The target is NAD(P)H-dependent oxidoreductase subunit E from a Desulfurococcaceae archaeon.

Target sequence: MYYEQSKTYLRAPQSSVMLDSGRRLSVVDKVIYRYGADRSKLINMLQEIQKEFQHLPRQALEMLSVKLGISLSEIINVATFYHQFRLEPVGVYVIQVCFGTTCYLKGSSEIYESMRKVLGLRERENTARDGTITVEKARCFGCCSLAPVIMVTSSDGSERYVHGRLNSSESKRIVLDYRSKALMKLKGPRNE

Starting minibinder: GDEKRDLLFRLMNKLEEAAKELGLSEEQMYEFYDLFNDFSPVIILNDEVYEKYKDLIEEIASMSVDELVKKVGKSPESFLKFMEKLYELVQ

The two are predicted to dock like this:
Amino acid sequence: MYYEQSKTYLRAPQSSVMLDSGRRLSVVDKVIYRYGADRSKLINMLQEIQKEFQHLPRQALEMLSVKLGISLSEIINVATFYHQFRLEPVGVYVIQVCFGTTCYLKGSSEIYESMRKVLGLRERENTARDGTITVEKARCFGCCSLAPVIMVTSSDGSERYVHGRLNSSESKRIVLDYRSKALMKLKGPRNE
Amino acid sequence: GDEKRDLLFRLMNKLEEAAKELGLSEEQMYEFYDLFNDFSPVIILNDEVYEKYKDLIEEIASMSVDELVKKVGKSPESFLKFMEKLYELVQ
Repeated sequence: MYYEQSKTYLRAPQSSVMLDSGRRLSVVDKVIYRYGADRSKLINMLQEIQKEFQHLPRQALEMLSVKLGISLSEIINVATFYHQFRLEPVGVYVIQVCFGTTCYLKGSSEIYESMRKVLGLRERENTARDGTITVEKARCFGCCSLAPVIMVTSSDGSERYVHGRLNSSESKRIVLDYRSKALMKLKGPRNE
Repeated sequence: GDEKRDLLFRLMNKLEEAAKELGLSEEQMYEFYDLFNDFSPVIILNDEVYEKYKDLIEEIASMSVDELVKKVGKSPESFLKFMEKLYELVQ
């Protein structure tokens, strides 16, 4: 009973991210047209759709199903087989923790787990329930001299930051700082 | 701004230390983080609430772990109850 009311004023990005029927569907049609609606290019189309939306919206997958003549369940099977694809919306900020060899040896798994713990992320959750932060493992960024490294990008594409030489305490501070910024963005502009 | 985030970070670290001292289980640690993450946005998003409670939060963040453990009742269950009360207070 208590939980039902506490969730309505901090909506997750996945519940606030909506496909604008005209504009966002137009982008998906352009992607399908670019590849000639060719079923053998399904992965390429999924990659471009994800680049646009930062995940694979169900409505986009439904359009692919109709336009390519492939069942929705088959498209979802392809998307889940390849680890690069996200079926869920991402938070306001996406934190990618480098798992390249140098970063791994310098403790990137401790960085990754520390961030997840602070956000209360359980097994298979990558995005905070308030829709603020997504935490992911990523391939090497080419910044080995800064190991361990994270990259933080905003989901709207307007912000990008690199943080290096991290330890667990610094990573906890960083994730909370970005969460605070995300909360302010979700609330809207203020005079402060 | 920066002062709120710094205070909340110090509070989280102090509460984590108390939770570890009290021996919270893995599930109880998830509950702790859920409660803290319910509490902290209220402070972050509401300057009036922050101003009203910043001295109390500072007091908690500045306690020794031993003092805090005594205040919350020396068990994982009482610690989680304290966390619930903290959230209720700022409502």

All structures and binding effects described here came from computation, and none was measured.

## Mutant 1: Leu45Phe

Leu45, in the binder's second helix, lay against target Leu183, Met184 and Lys187, and its backbone hydrogen-bonded to that lysine. For the Leu45Phe mutant, predicted affinity fell relative to the starting design, which remained the current lead. The mutant could not be placed reliably on the target, so its contacts were unknown. Phenylalanine is also hydrophobic, but its rigid ring may have fitted this patch less well.

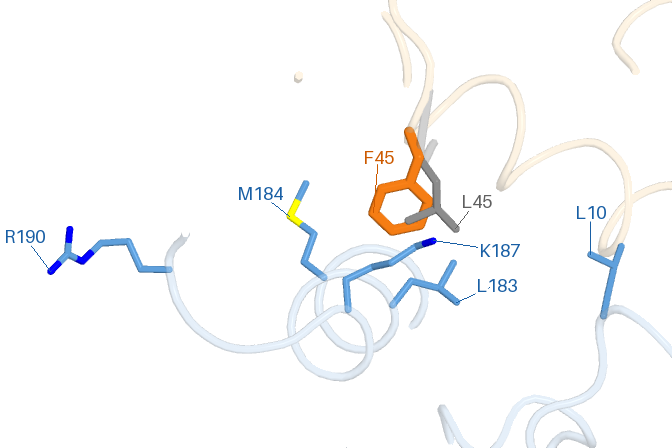
Leu45Phe, with the old side chain in gray, the new one in orange, and target residues including Leu183, Met184 and Lys187 in blue. The close-ups each come from a single predicted structure, whose polar contacts are dashed; the description keeps to bonds found in a majority of the models.

## Mutant 2: Phe9Thr

Phe9, in the binder's first helix, rested against target Lys172 and Arg173. Phe9Thr impaired modelled binding and was dropped. No dependable pose emerged. Lysine and arginine have long hydrocarbon stems that an aromatic ring can cover, and threonine was probably too small to do the same.

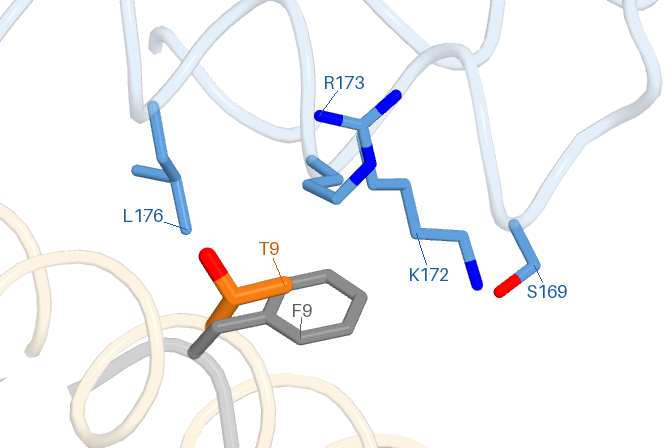
Phe9Thr beside target Ser169, Lys172, Arg173 and Leu176.

## Mutant 3: Glu16Phe

Further along the first helix, binder Glu16 formed a salt bridge with target Lys172. In this binder, Glu16Phe reduced predicted binding. The ring's position was uncertain, but losing the negative partner for the lysine was a plausible cause.

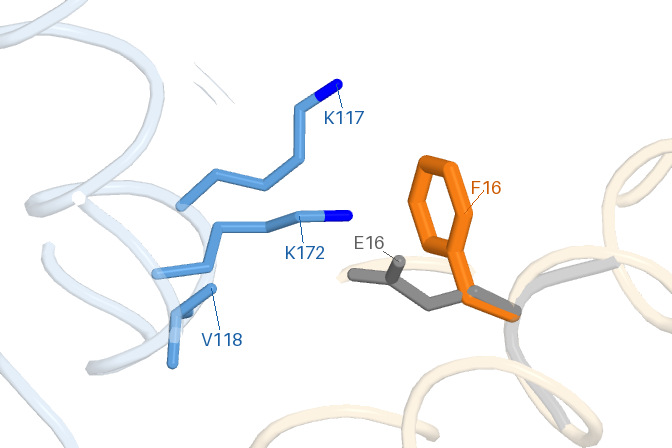
Glu16Phe laid onto the lead's pose, with target Lys117, Val118 and Lys172.

## Mutant 4: Glu16Ile

Glu16Ile replaced the same partner of target Lys172 with a branched aliphatic residue. According to the prediction, this mutant bound worse than the current lead. It too lacked a trustworthy pose. Two hydrophobic residues of different shape had now lost ground here, which suggested that the missing carboxylate was the shared problem.

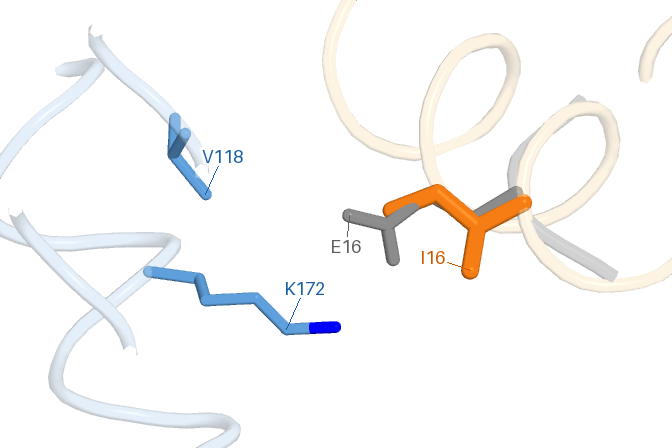
Glu16Ile superimposed on the lead's pose, near target Val118 and Lys172.

## Mutant 5: Leu45Asn

Leu45Asn put a polar amide where the binder's leucine had met target Leu183, Met184 and Lys187. The computed verdict was that binding worsened. The new contacts could not be established, though asparagine would be expected to cover a greasy patch poorly. Taken with Leu45Phe, this suggested that both shape and hydrophobicity mattered.

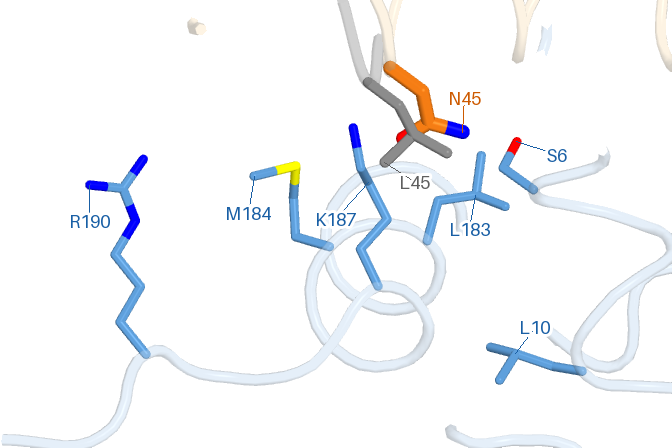
Leu45Asn with nearby target residues, including Leu183, Met184 and Lys187.

## Mutant 6: Asp6Thr/Glu27Asp/Leu45Tyr

Binder Asp6 and Glu27 formed salt bridges with target Arg173 and Arg122, respectively, while Leu45 covered the patch around target Met184. With Asp6Thr/Glu27Asp/Leu45Tyr, expected affinity dropped below that of the current lead. The bound arrangement was unresolved. Removing one acid, shortening another and placing a ring at position 45 could each have contributed.

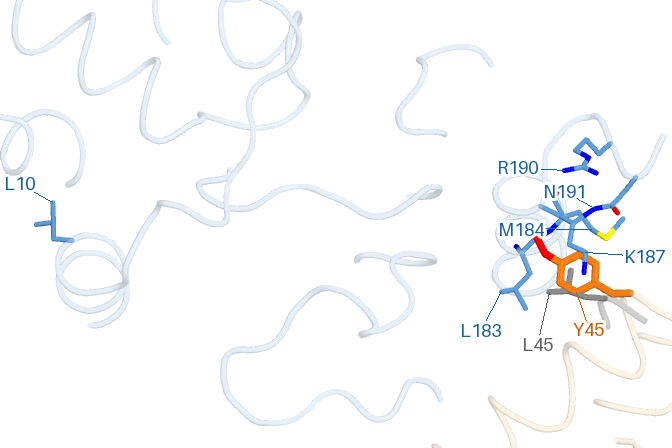
Leu45Tyr among target residues including Leu183, Met184 and Lys187.

## Mutant 7: Leu68Ala

Leu68, in the binder's fourth helix, had no consistent contact with the target. Leu68Ala improved predicted binding, and this mutant became the current lead. The alanine made no lasting contact either, so contacts at this position did not explain the gain. An indirect effect on how the binder's helices settled together was possible.

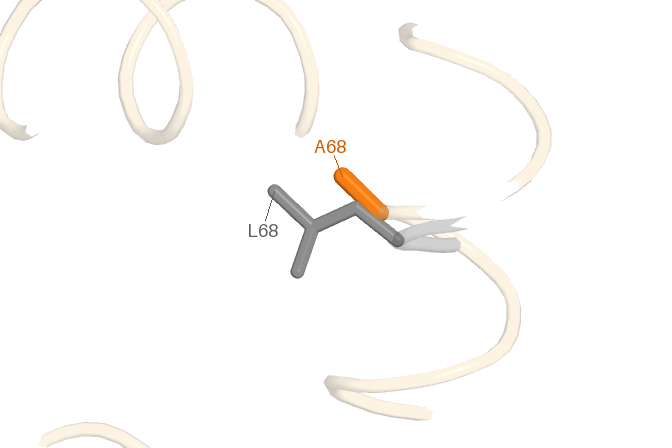
Leu68Ala, with no target residue near enough to be drawn.

## Mutant 8: Glu16Arg/Tyr33Phe/Asn37Leu

In the new lead, Glu16 paired with target Lys172, and Tyr33 leaned on target Lys117 and Val118. Binder Asn37 hydrogen-bonded to the backbone of target Val118 and lay against target Arg179, which also bonded to the asparagine's backbone.

Glu16Arg/Tyr33Phe/Asn37Leu sharply reduced modelled binding. No reliable complex was obtained. Placing a positive charge by the lysine and removing the asparagine's amide were both plausible causes, but neither could be separated from the loss of the tyrosine hydroxyl.

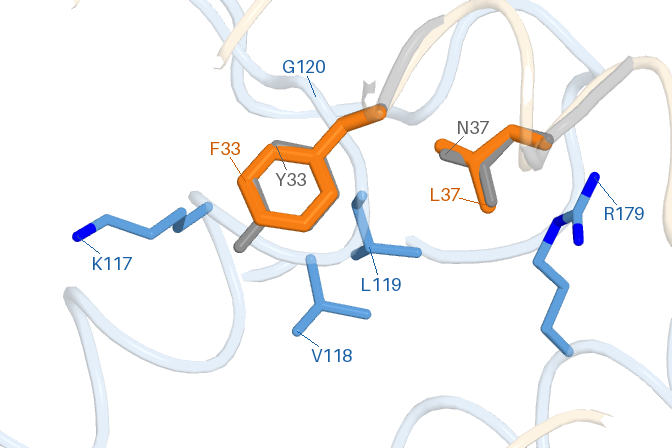
Asn37Leu and Tyr33Phe overlaid on the lead's pose, with target residues including Lys117, Val118 and Arg179.

## Mutant 9: Asp6Tyr/Glu16Asp/Ile44Thr

Binder Asp6 and Glu16 paired with target Arg173 and Lys172, and binder Ile44 touched target Ser180 and Leu183. The Asp6Tyr/Glu16Asp/Ile44Thr mutant was predicted to bind far worse than the current lead, and its placement was uncertain. Keeping a negative charge at position 16 was not enough in this combination. Aspartate's shorter reach, the lost acid at position 6 or the more polar residue at position 44 might have been responsible.

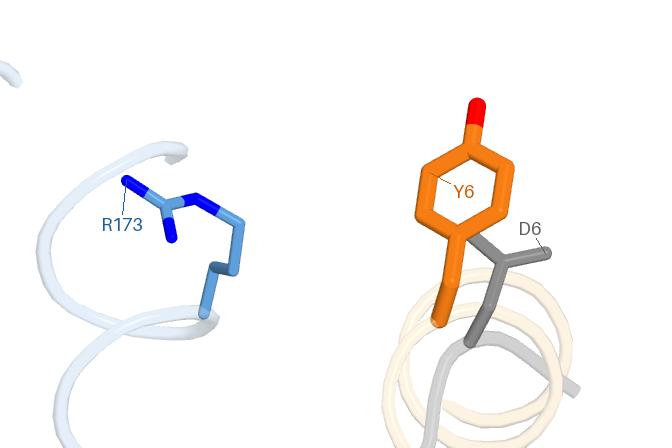
Asp6Tyr next to target Arg173.

## Mutant 10: Asn13Tyr/Glu16Arg/Ile44Tyr

The lead held target Lys172 through a hydrogen bond from Asn13 and the salt bridge from Glu16, while its Ile44 sat against target Ser180 and Leu183. For Asn13Tyr/Glu16Arg/Ile44Tyr, the computed verdict was much weaker binding. Without a credible pose, the cause could only be inferred: both polar partners of the lysine had been replaced, and tyrosine at position 44 may have crowded the target helix.

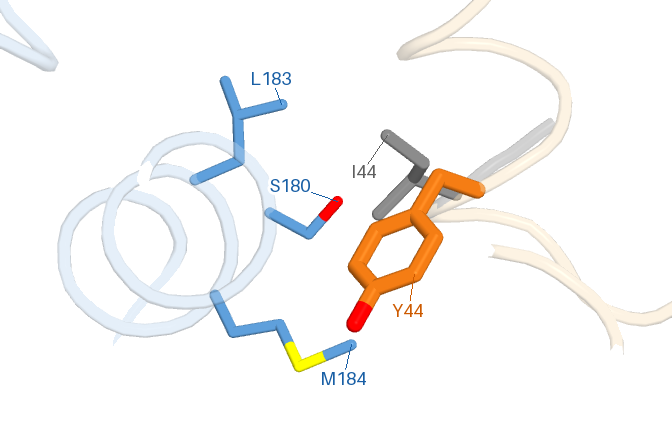
Ile44Tyr placed on the lead's pose, beside target Ser180, Leu183 and Met184.

## Mutant 11: Phe9Pro/Glu16Gln/Asp34Phe

Binder Phe9 covered target Lys172 and Arg173, and binder Glu16 and Asp34 made salt bridges to target Lys172 and Arg129. For Phe9Pro/Glu16Gln/Asp34Phe, predicted affinity fell steeply relative to the current lead. Its contacts could not be assigned. Proline lacks the backbone NH that a helix uses for hydrogen bonding and may have distorted the first helix, although the lost ring and the two lost charges offered other explanations.

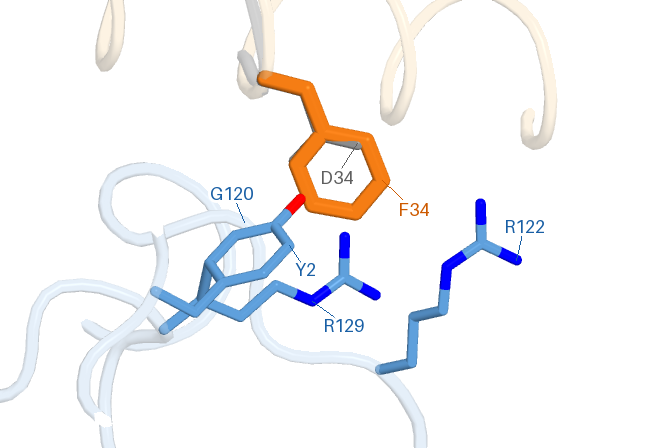
Asp34Phe laid onto the lead's pose, with target Tyr2, Gly120, Arg122 and Arg129.

## Mutant 12: Asn37Glu

Asn37Glu changed only the second-helix residue that linked the backbone of target Val118 with target Arg179. It greatly impaired computed binding and left no well-defined pose. An acid near an arginine might look attractive, but glutamate is longer than asparagine and its charged side chain cannot donate a hydrogen bond. The site probably depended on a compact amide reaching the target backbone.

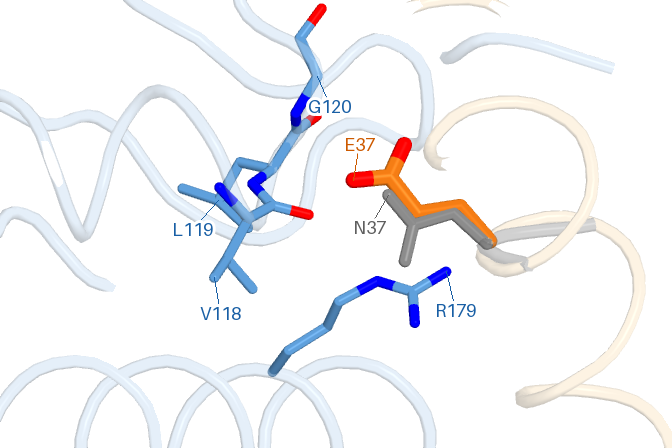
Asn37Glu superimposed on the lead's pose, near target Val118, Leu119, Gly120 and Arg179.

## Mutant 13: Gly1Ser/Met12Leu/Pro41Ala

Gly1, at the binder's amino terminus, had no regular target partner. Binder Met12 nestled against target Val118, Lys172 and Leu176, and binder Pro41 against target Arg179 and Leu183. Gly1Ser/Met12Leu/Pro41Ala boosted predicted binding, and all three mutations joined Leu68Ala in the current lead.

Ser1 likewise found no regular partner. Leu12 retained target Val118 and Leu176, and Ala41 retained target Leu183, so the gain came without new partners at these positions. Leucine may have suited the hydrophobic patch, or alanine may have steadied the second helix, but no mutation was tested alone.

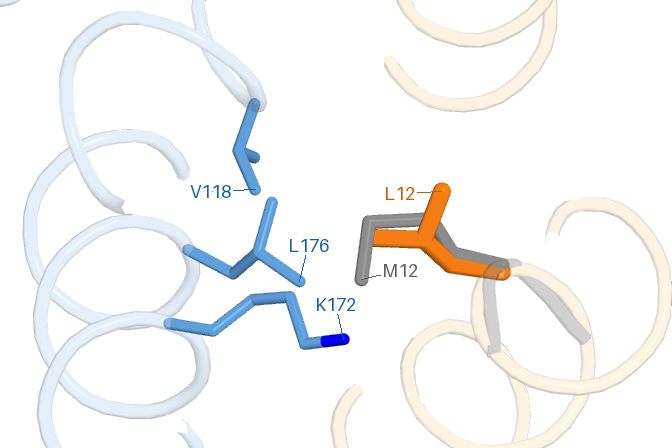
Met12Leu with target Val118, Lys172 and Leu176.

## Mutant 14: Asp38Leu

Asp38 followed Asn37 in the binder's second helix and had no persistent target contact. According to the prediction, the Asp38Leu mutant bound far better than the current lead, which it replaced. Leu38 did not engage the target consistently either, so direct contacts left this large gain unexplained. Leucine favors helices more than aspartate does and may have stabilized the segment carrying Asn37.

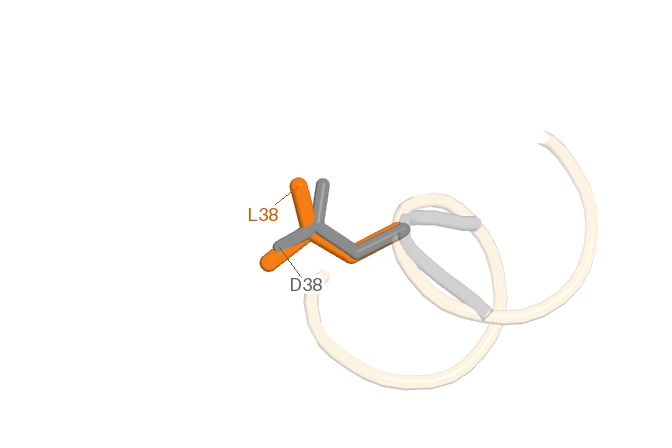
Asp38Leu, with no target residue within drawing distance.

## Mutant 15: Ala41Trp

Binder Ala41 touched target Leu183. For Ala41Trp, the modelled verdict was that binding worsened greatly, and the alanine was kept. The mutant had no convincing placement on the target. Proline and alanine had both been accommodated here, so the bulky indole probably exceeded the available space.

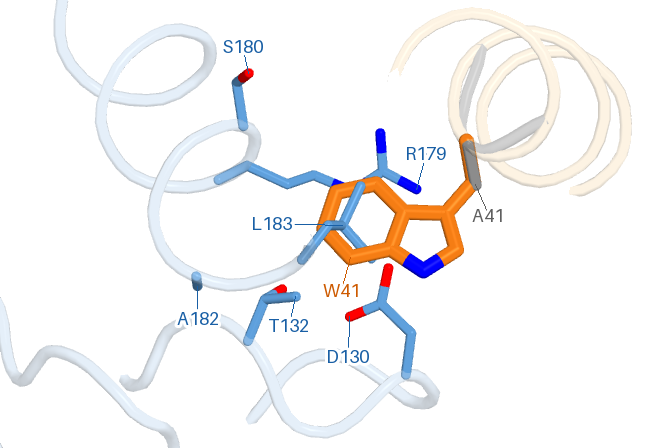
Ala41Trp overlaid on the lead's pose, with target residues including Arg179, Ser180 and Leu183.

## What the predictions favored

The best design was mutant 14, which carried Gly1Ser/Met12Leu/Asp38Leu/Pro41Ala/Leu68Ala and was predicted to bind far better than the starting design.

Final sequence: SDEKRDLLFRLLNKLEEAAKELGLSEEQMYEFYDLFNLFSAVIILNDEVYEKYKDLIEEIASMSVDEAVKKVGKSPESFLKFMEKLYELVQ

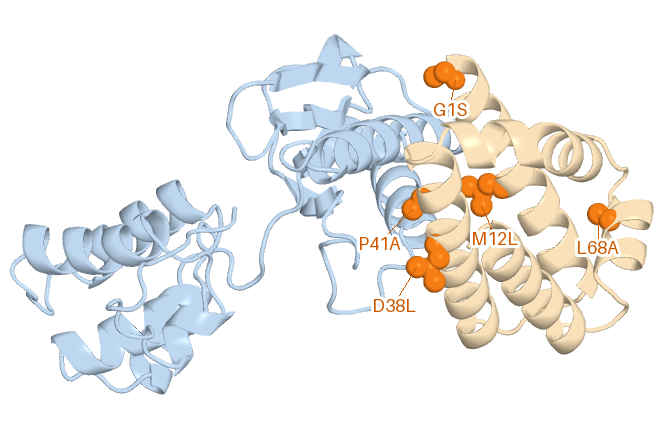
The whole final complex, with the target in pale blue, the binder in pale orange and the side chains that differ from the start as orange spheres.

In the confidently modelled final complex, the binder's first two helices met a target surface rich in basic and hydrophobic side chains. The predictions favored an aromatic residue at binder position 9, against target Lys172, Arg173 and Leu176, and leucine at position 45, against target Leu183, Met184 and Lys187. Binder Leu12, Ile44 and the small Ala41 supplied further nonpolar contact. Binder Tyr30 lay against target Gly120 and Arg122, and Tyr33 against target Lys117 and Val118.

Among polar residues, the predictions most clearly favored binder Glu16 opposite target Lys172, and binder Asn37 between target Val118 and Arg179. Binder Arg5 and Glu27 added salt bridges to target Asp177 and Arg122, and binder Asn13 and Ser40 hydrogen-bonded to target Lys172 and Arg179, although their individual importance was not tested.

The predictions disfavored hydrophobic replacements for binder Glu16, glutamate at 37, threonine at 9, a bulky ring at 41, and a ring or polar amide at 45. They favored keeping the main contacts intact, together with leucine at 38 and alanine at 68, two positions that appeared to act without directly holding the target.